# Side-chain changes in a minibinder against an iron-sulfur cluster biosynthesis protein

A tryptophan set in a loop between two strands was the most distinctive residue of the site. The target was an iron-sulfur cluster biosynthesis protein from Peptococcaceae, possibly a single domain of it, and the binder was a 92-residue minibinder. All structures and all effects on binding were computational predictions, not measurements.

Target sequence: MNIHITPQAAAVIRRQGGQVILFEGRLTGCIAGNIPAPMMEVGRPRQTPDHYVLMKEEGVEVYLDKALLSYPGTAEFSVVPHRWNKESLSLNWKTEV

Starting binder: GSLKIQAIFFEYNEESGFPTLVFVDKKDNIHIDQLEKKYFKKEAKIYLKNLDKGAKNEIKFAKKIGYKTGSLDEVKKELKKHVNRILKLLDQ

Computed backbone of the complex, before any changes:
Amino acid sequence: MNIHITPQAAAVIRRQGGQVILFEGRLTGCIAGNIPAPMMEVGRPRQTPDHYVLMKEEGVEVYLDKALLSYPGTAEFSVVPHRWNKESLSLNWKTEV
Amino acid sequence: GSLKIQAIFFEYNEESGFPTLVFVDKKDNIHIDQLEKKYFKKEAKIYLKNLDKGAKNEIKFAKKIGYKTGSLDEVKKELKKHVNRILKLLDQ
């Protein structure tokens, strides 16, 4: 999996402490079952650093879940406007280029 | 909205307390949006108000990725249960 952080997303993450976790989560709201997908949260892992590789991108520390290393495509951190918020942090997983 | 949405999922991490809106666009890209609790609740309430459409979209998406579903009524029940559970957790 390739990781890309836009300058605007990097700035948002830096204002929130400068760390983000990219981890293998599960879509539990899907009736098709627990589908694995990349997920993100601002902050550091609370436990088990052995599950993560630490990367530095655009002045941000990214804690990358080792399970995601084999994933295809690109995970892009960006800032998207929502109708109620101009600066929502978003992860877009593009499986095809 | 400029993105055409194929499916939408409401997720909540009980450890971090962060609600997440996940959606699949018509190009099969997956978007994971971290929203403030108040905006996530608004999206959830809109979804519940239009649950028939949401359930039909979920069934269509499940078939596309090779999964079987129950009836429309069963899917609506499960989706409503899931979203309402998250809304209750956010109100604590």

In the starting model, the binder's third strand paired with a target strand, with backbone hydrogen bonds from binder I30 to target W93 and from binder I32 to target L91. Binder F9, E11 and V22 gathered around target L27. The binder's first helix reached both the tryptophan, W84, and a second target loop containing C30 and I31. Each design was made from, and compared with, the best one so far, called the baseline.

## The rim and the paired strand

Carrying I65F, the binder was predicted to attach to the target about as firmly as the baseline. I65, in the first helix, had only grazed target I35, and the larger phenylalanine found no lasting contact. Binder I46 came to rest against target R83, but with no evident benefit, and the change was not kept.

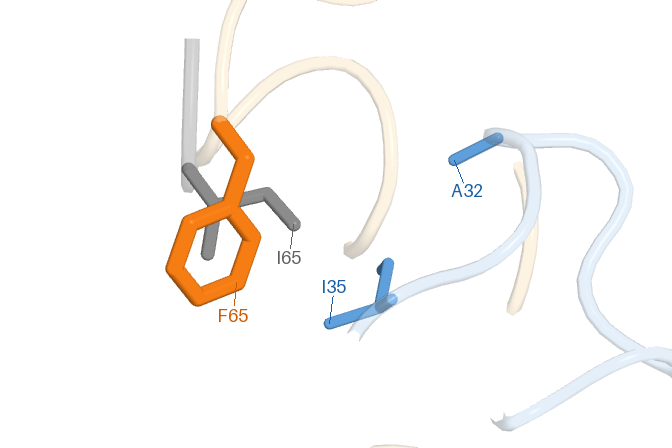
I65F near target A32 and I35, with the old side chain in gray, the new one in orange and target residues in blue. Here and below, any dashes link polar atoms that lie close in one sampled model; the text goes by what most predictions agree on, which may be fewer bonds.

The I32L design was expected to bind far more weakly than the baseline. Besides pairing its backbone with target L91, I32 had lain against the side chains of target M39 and L91. With leucine, the binder could not be placed reliably. The two residues are the same size, so the likely cause was shape: isoleucine branches at the β-carbon, which favors a strand and puts bulk close to the backbone. I32 stayed.

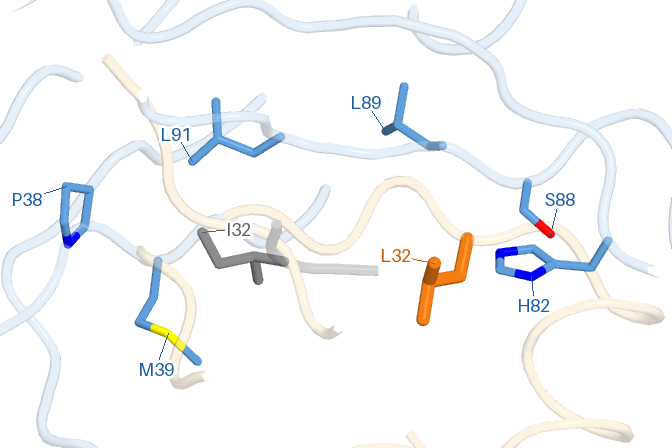
I32L laid onto the earlier design's pose, with target P38, M39, H82, S88, L89 and L91.

For Y67F, the computed verdict was neutral for binding. Removing the hydroxyl from this binder loop residue turned a glancing contact with target A32 into a closer one. Alanine offers little surface to bury, which may explain the lack of effect, and the baseline stood.

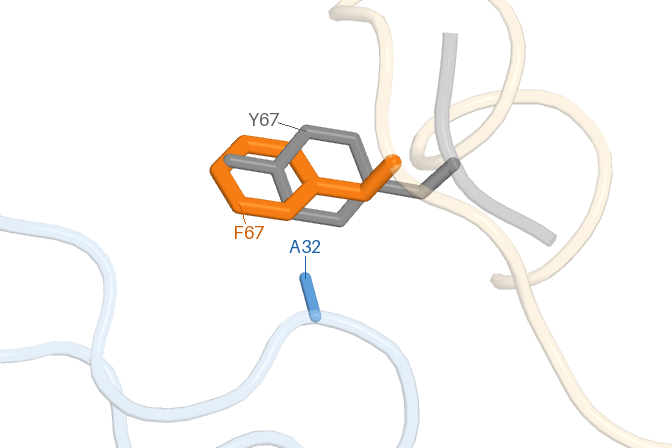
Y67F beside target A32.

With I30F, predicted affinity for the target increased greatly. I30, in the third strand, had touched only target W93. Phenylalanine kept that contact and the backbone hydrogen bond while also reaching target L27, although binder H31 lost contact with target N92. The longer, flat side chain probably filled nonpolar space between W93 and L27 that isoleucine could not span. This design became the baseline.

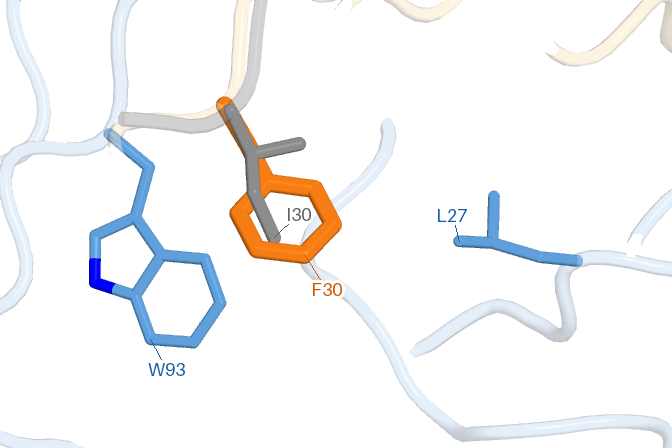
I30F with target L27 and W93.

## The tryptophan loop and the binder's sheet

The binder carrying Y39E roughly matched the baseline in modelled binding. Y39, in the first helix, had rested against target W84 and N85 and hydrogen-bonded to the W84 backbone, whereas glutamate only brushed W84. Hydrogen bonds from binder N13 and S16 to target E41 also disappeared, as did a salt bridge from binder E15 to target R46. These peripheral contacts seemed to contribute little. The change was not adopted.

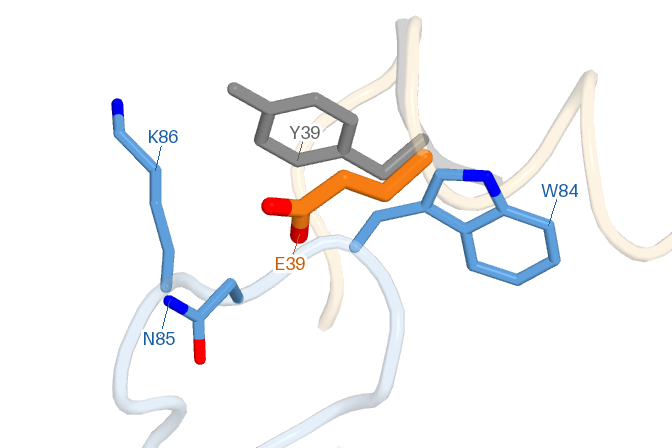
Y39E with target W84, N85 and K86.

Carrying F9M, the binder was predicted to hold the target less firmly. In the first strand, methionine touched the same target residues as phenylalanine: L27, G29 and C30. Elsewhere, binder V22 lost contact with target M39, and the E15 salt bridge was absent. The contacts at position 9 did not explain the decline, though a rigid ring may support this patch better than a flexible chain. F9 was retained.

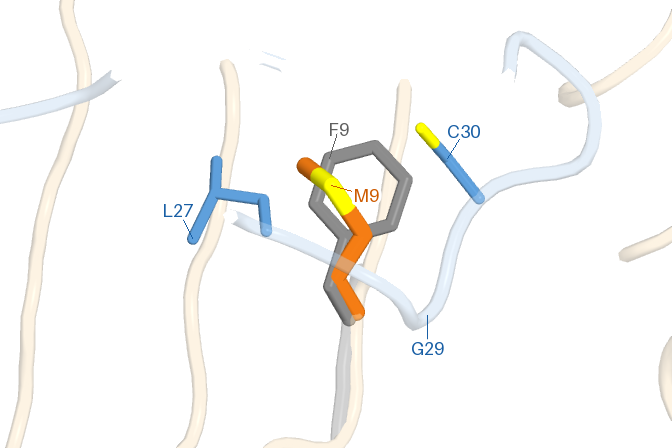
F9M with target L27, G29 and C30.

Much weaker binding was expected of the L35N design than of the baseline. L35, in the loop just after the binder's third strand, had leaned against target H82. With asparagine, no dependable binding arrangement emerged. A polar amide is costly to shield from water without hydrogen-bond partners, so the position probably needed a nonpolar side chain. Leucine stayed.

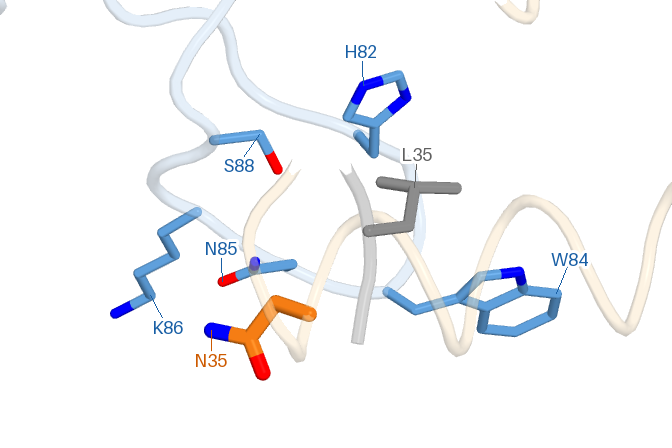
L35N laid onto the earlier design's pose, with target H82, W84, N85, K86 and S88.

Q34L was computed to stabilize binding. Q34, at the end of the third strand, had contributed only backbone pairing with target L89. Leucine preserved this and added contact with target M40, a plausible gain because both side chains are nonpolar. Binder E15 also gained a backbone hydrogen bond to target R46, while binder F18 moved off target E41. The baseline now carried I30F+Q34L.

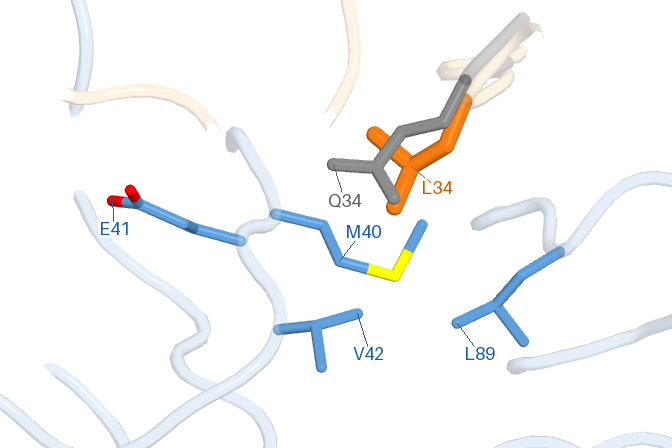
Q34L with target M40, E41, V42 and L89.

## Charged and polar positions around the edge

When Y39E was tried on this new baseline, predicted affinity was essentially maintained. Tyrosine had contacted target W84, and glutamate lay against both W84 and K86, with no salt bridge to the lysine. Smaller shifts included binder F9 gaining target C30 and binder I65 and Y67 leaving target I35. In both backgrounds, then, the aromatic ring at position 39 appeared dispensable. The baseline was unchanged.

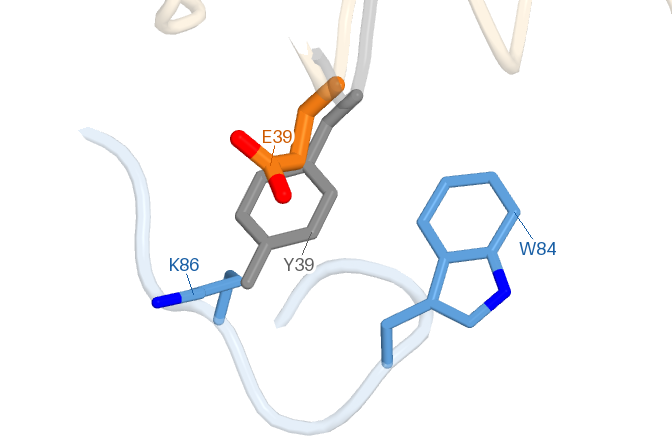
Y39E with target W84 and K86.

The binder with E15K performed about as well as the baseline in predicted binding. E15, in a binder loop, had met target R46 through a salt bridge, a backbone hydrogen bond and side-chain contact. Lysine, with the same charge as arginine, made no persistent contact with the target. Ion pairs at an interface edge compete with water, which may be why even a charge reversal cost so little. The change was not kept.

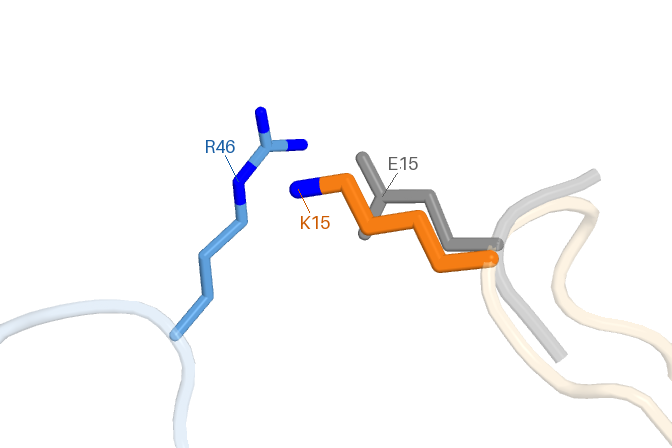
E15K near target R46.

With E78S, the binder was expected to attach with about equal firmness. E78, in the second helix, had lain against target C30, and the shorter serine only skimmed G29 and C30. The glutamate had formed no salt bridge or hydrogen bond with the target, so there was probably little to lose. The baseline stood.

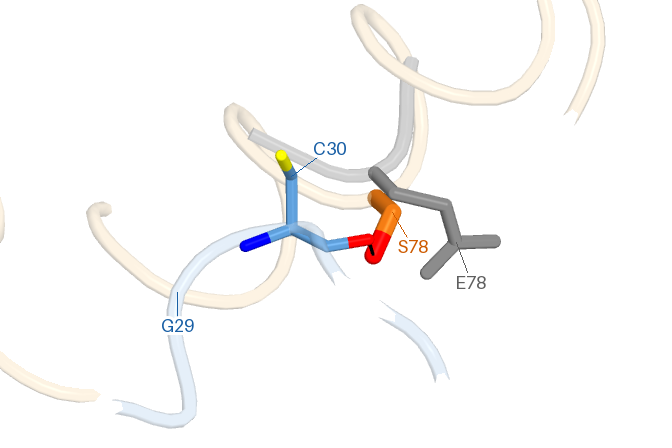
E78S near target G29 and C30.

The K42L design was predicted to bind about as tightly as the baseline. In the first helix, both lysine and leucine rested against target W84, and the E15 salt bridge was again lost. The hydrocarbon portion of lysine may already have supplied what leucine could offer the ring. The change was not carried forward.

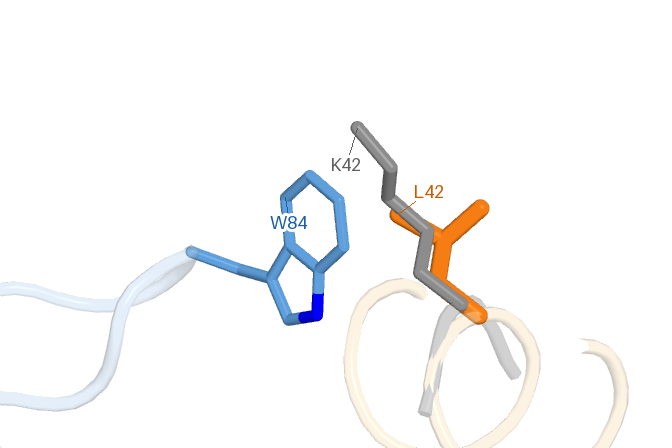
K42L beside target W84.

## The paired strand and its flanking loops

The reversion F30I was computed to be strongly destabilizing for binding. In this baseline, F30 touched target L27, A37, W93 and T95, whereas isoleucine kept only its contact and backbone bond with W93. The neighboring binder residues D28 and N29 also lost hydrogen bonds to target T95. Gains elsewhere, including binder F9 against target C30, did not compensate. The result supported the inference that the reach of the ring mattered, and F30 stayed.

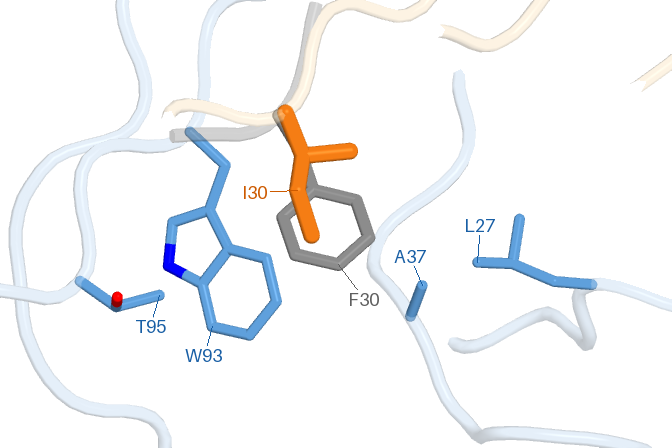
F30I with target L27, A37, W93 and T95.

With I32M, modelled affinity decreased. Methionine kept the backbone pairing and side-chain contact with target L91 but lost the contact isoleucine had made with target M39. Binder V22 also left M39, and binder E15 lost its bonds to target R46. The drop was smaller than with leucine, perhaps because methionine is more adaptable. Neither replacement is β-branched, consistent with a need for the shape of isoleucine, which was retained.

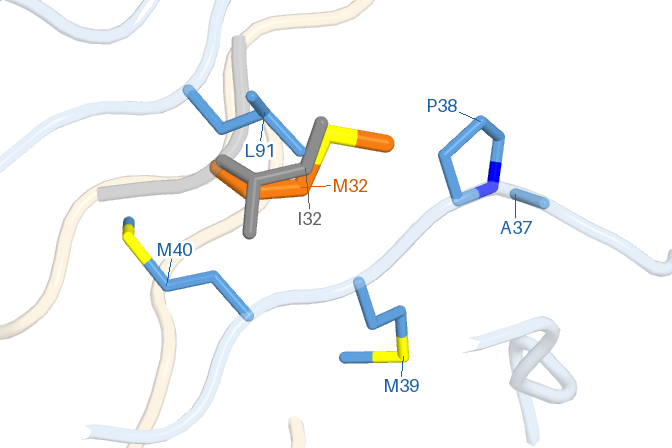
I32M with target A37, P38, M39, M40 and L91.

The binder carrying T69L was on a par with the baseline in predicted binding. T69, in a binder loop, had touched target I31, and leucine extended the contact to A32. Binder E58 gained a hydrogen bond to the backbone of target I31, while binder Y67 left target I35. As at positions 65 and 67, a more hydrophobic residue on this rim brought no clear benefit, and the change was not adopted.

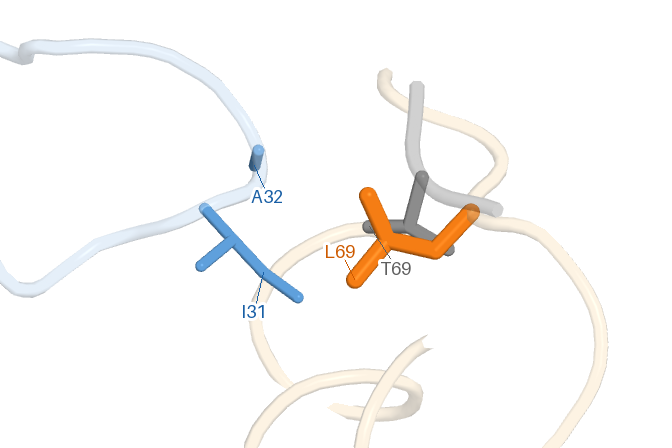
T69L with target I31 and A32.

Carrying D33Y, the binder was predicted to attach more firmly. D33, in the third strand, had hydrogen-bonded to target H82 and S90. Tyrosine gave up those bonds and lay against target V80, P81, W84 and S90. The contacts of target W84 also rearranged: it left binder K42 and I46 and met L21, F23 and L35, with L35 moving off target H82. The ring probably helped gather the tryptophan into a nonpolar cluster worth more than the lost hydrogen bonds. This design became the baseline.

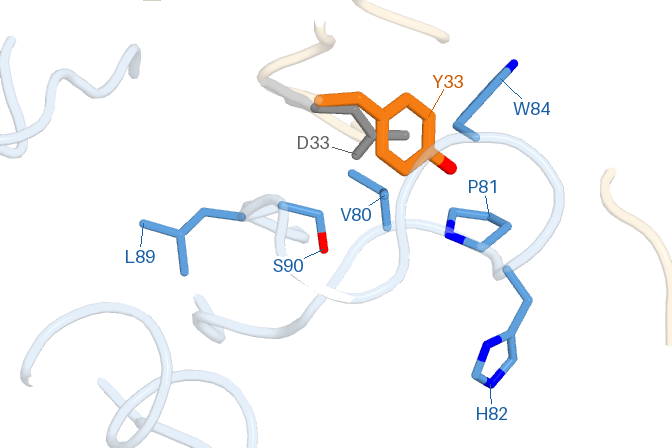
D33Y with target V80, P81, H82, W84, L89 and S90.

The N29E design was expected to bind about as tightly as the baseline. N29, in the third strand, had touched target K94 and hydrogen-bonded to the backbone of target T95. Glutamate kept the K94 contact but lost the hydrogen bond, and it formed no salt bridge despite the complementary charge. The position seemed tolerant of either polar residue, and the baseline stood.

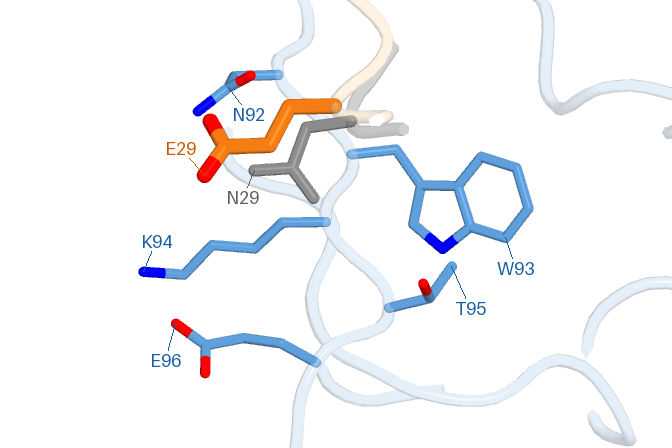
N29E with target N92, W93, K94, T95 and E96.

For L35D, the computed verdict was a large loss of binding. L35 had rested against target W84, but aspartate made only a faint contact with target S88. Binder L21 and F23 also lost W84, and binder Y33 lost target P81. A charge here apparently broke up the nonpolar cluster, in keeping with the earlier result for asparagine. L35 was retained.

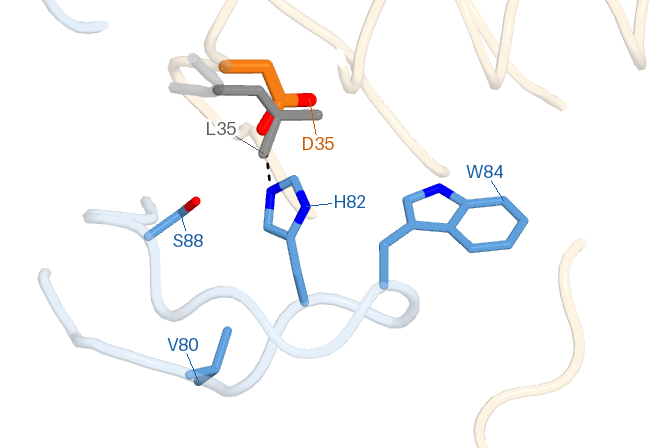
L35D with target V80, H82, W84 and S88.

## The complex as a whole

The best design carried I30F+D33Y+Q34L, all in the third strand. It was predicted to bind far better than the starting design, and its interface was modelled with confidence.

Final binder: GSLKIQAIFFEYNEESGFPTLVFVDKKDNFHIYLLEKKYFKKEAKIYLKNLDKGAKNEIKFAKKIGYKTGSLDEVKKELKKHVNRILKLLDQ

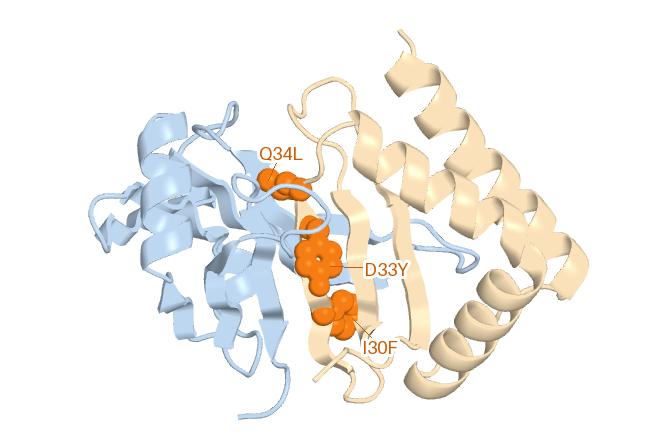
The final complex, with the target in pale blue, the binder in pale orange and the side chains that differ from the start as orange spheres.

The predictions favored a binder strand paired with target L89, L91 and W93 and furnished with well-fitting hydrophobic side chains. Position 30 did best with phenylalanine, spanning target L27, A37 and W93. Position 32 favored β-branched isoleucine against target L91, and position 34 favored leucine against target M40. Tyrosine at 33 and leucine at 35, joined by binder L21 and F23, gave target W84 a nonpolar surface to rest on. On the first strand, phenylalanine was preferred to methionine at position 9, beside target L27.

The changes tried at binder positions 15, 29, 39, 42, 65, 67, 69 and 78 made little predicted difference, whether they altered charge or added hydrophobic surface. The predictions argued against a small polar or charged residue at 35, against leucine or methionine at 32, and against giving up the aromatic ring at 9 or 30.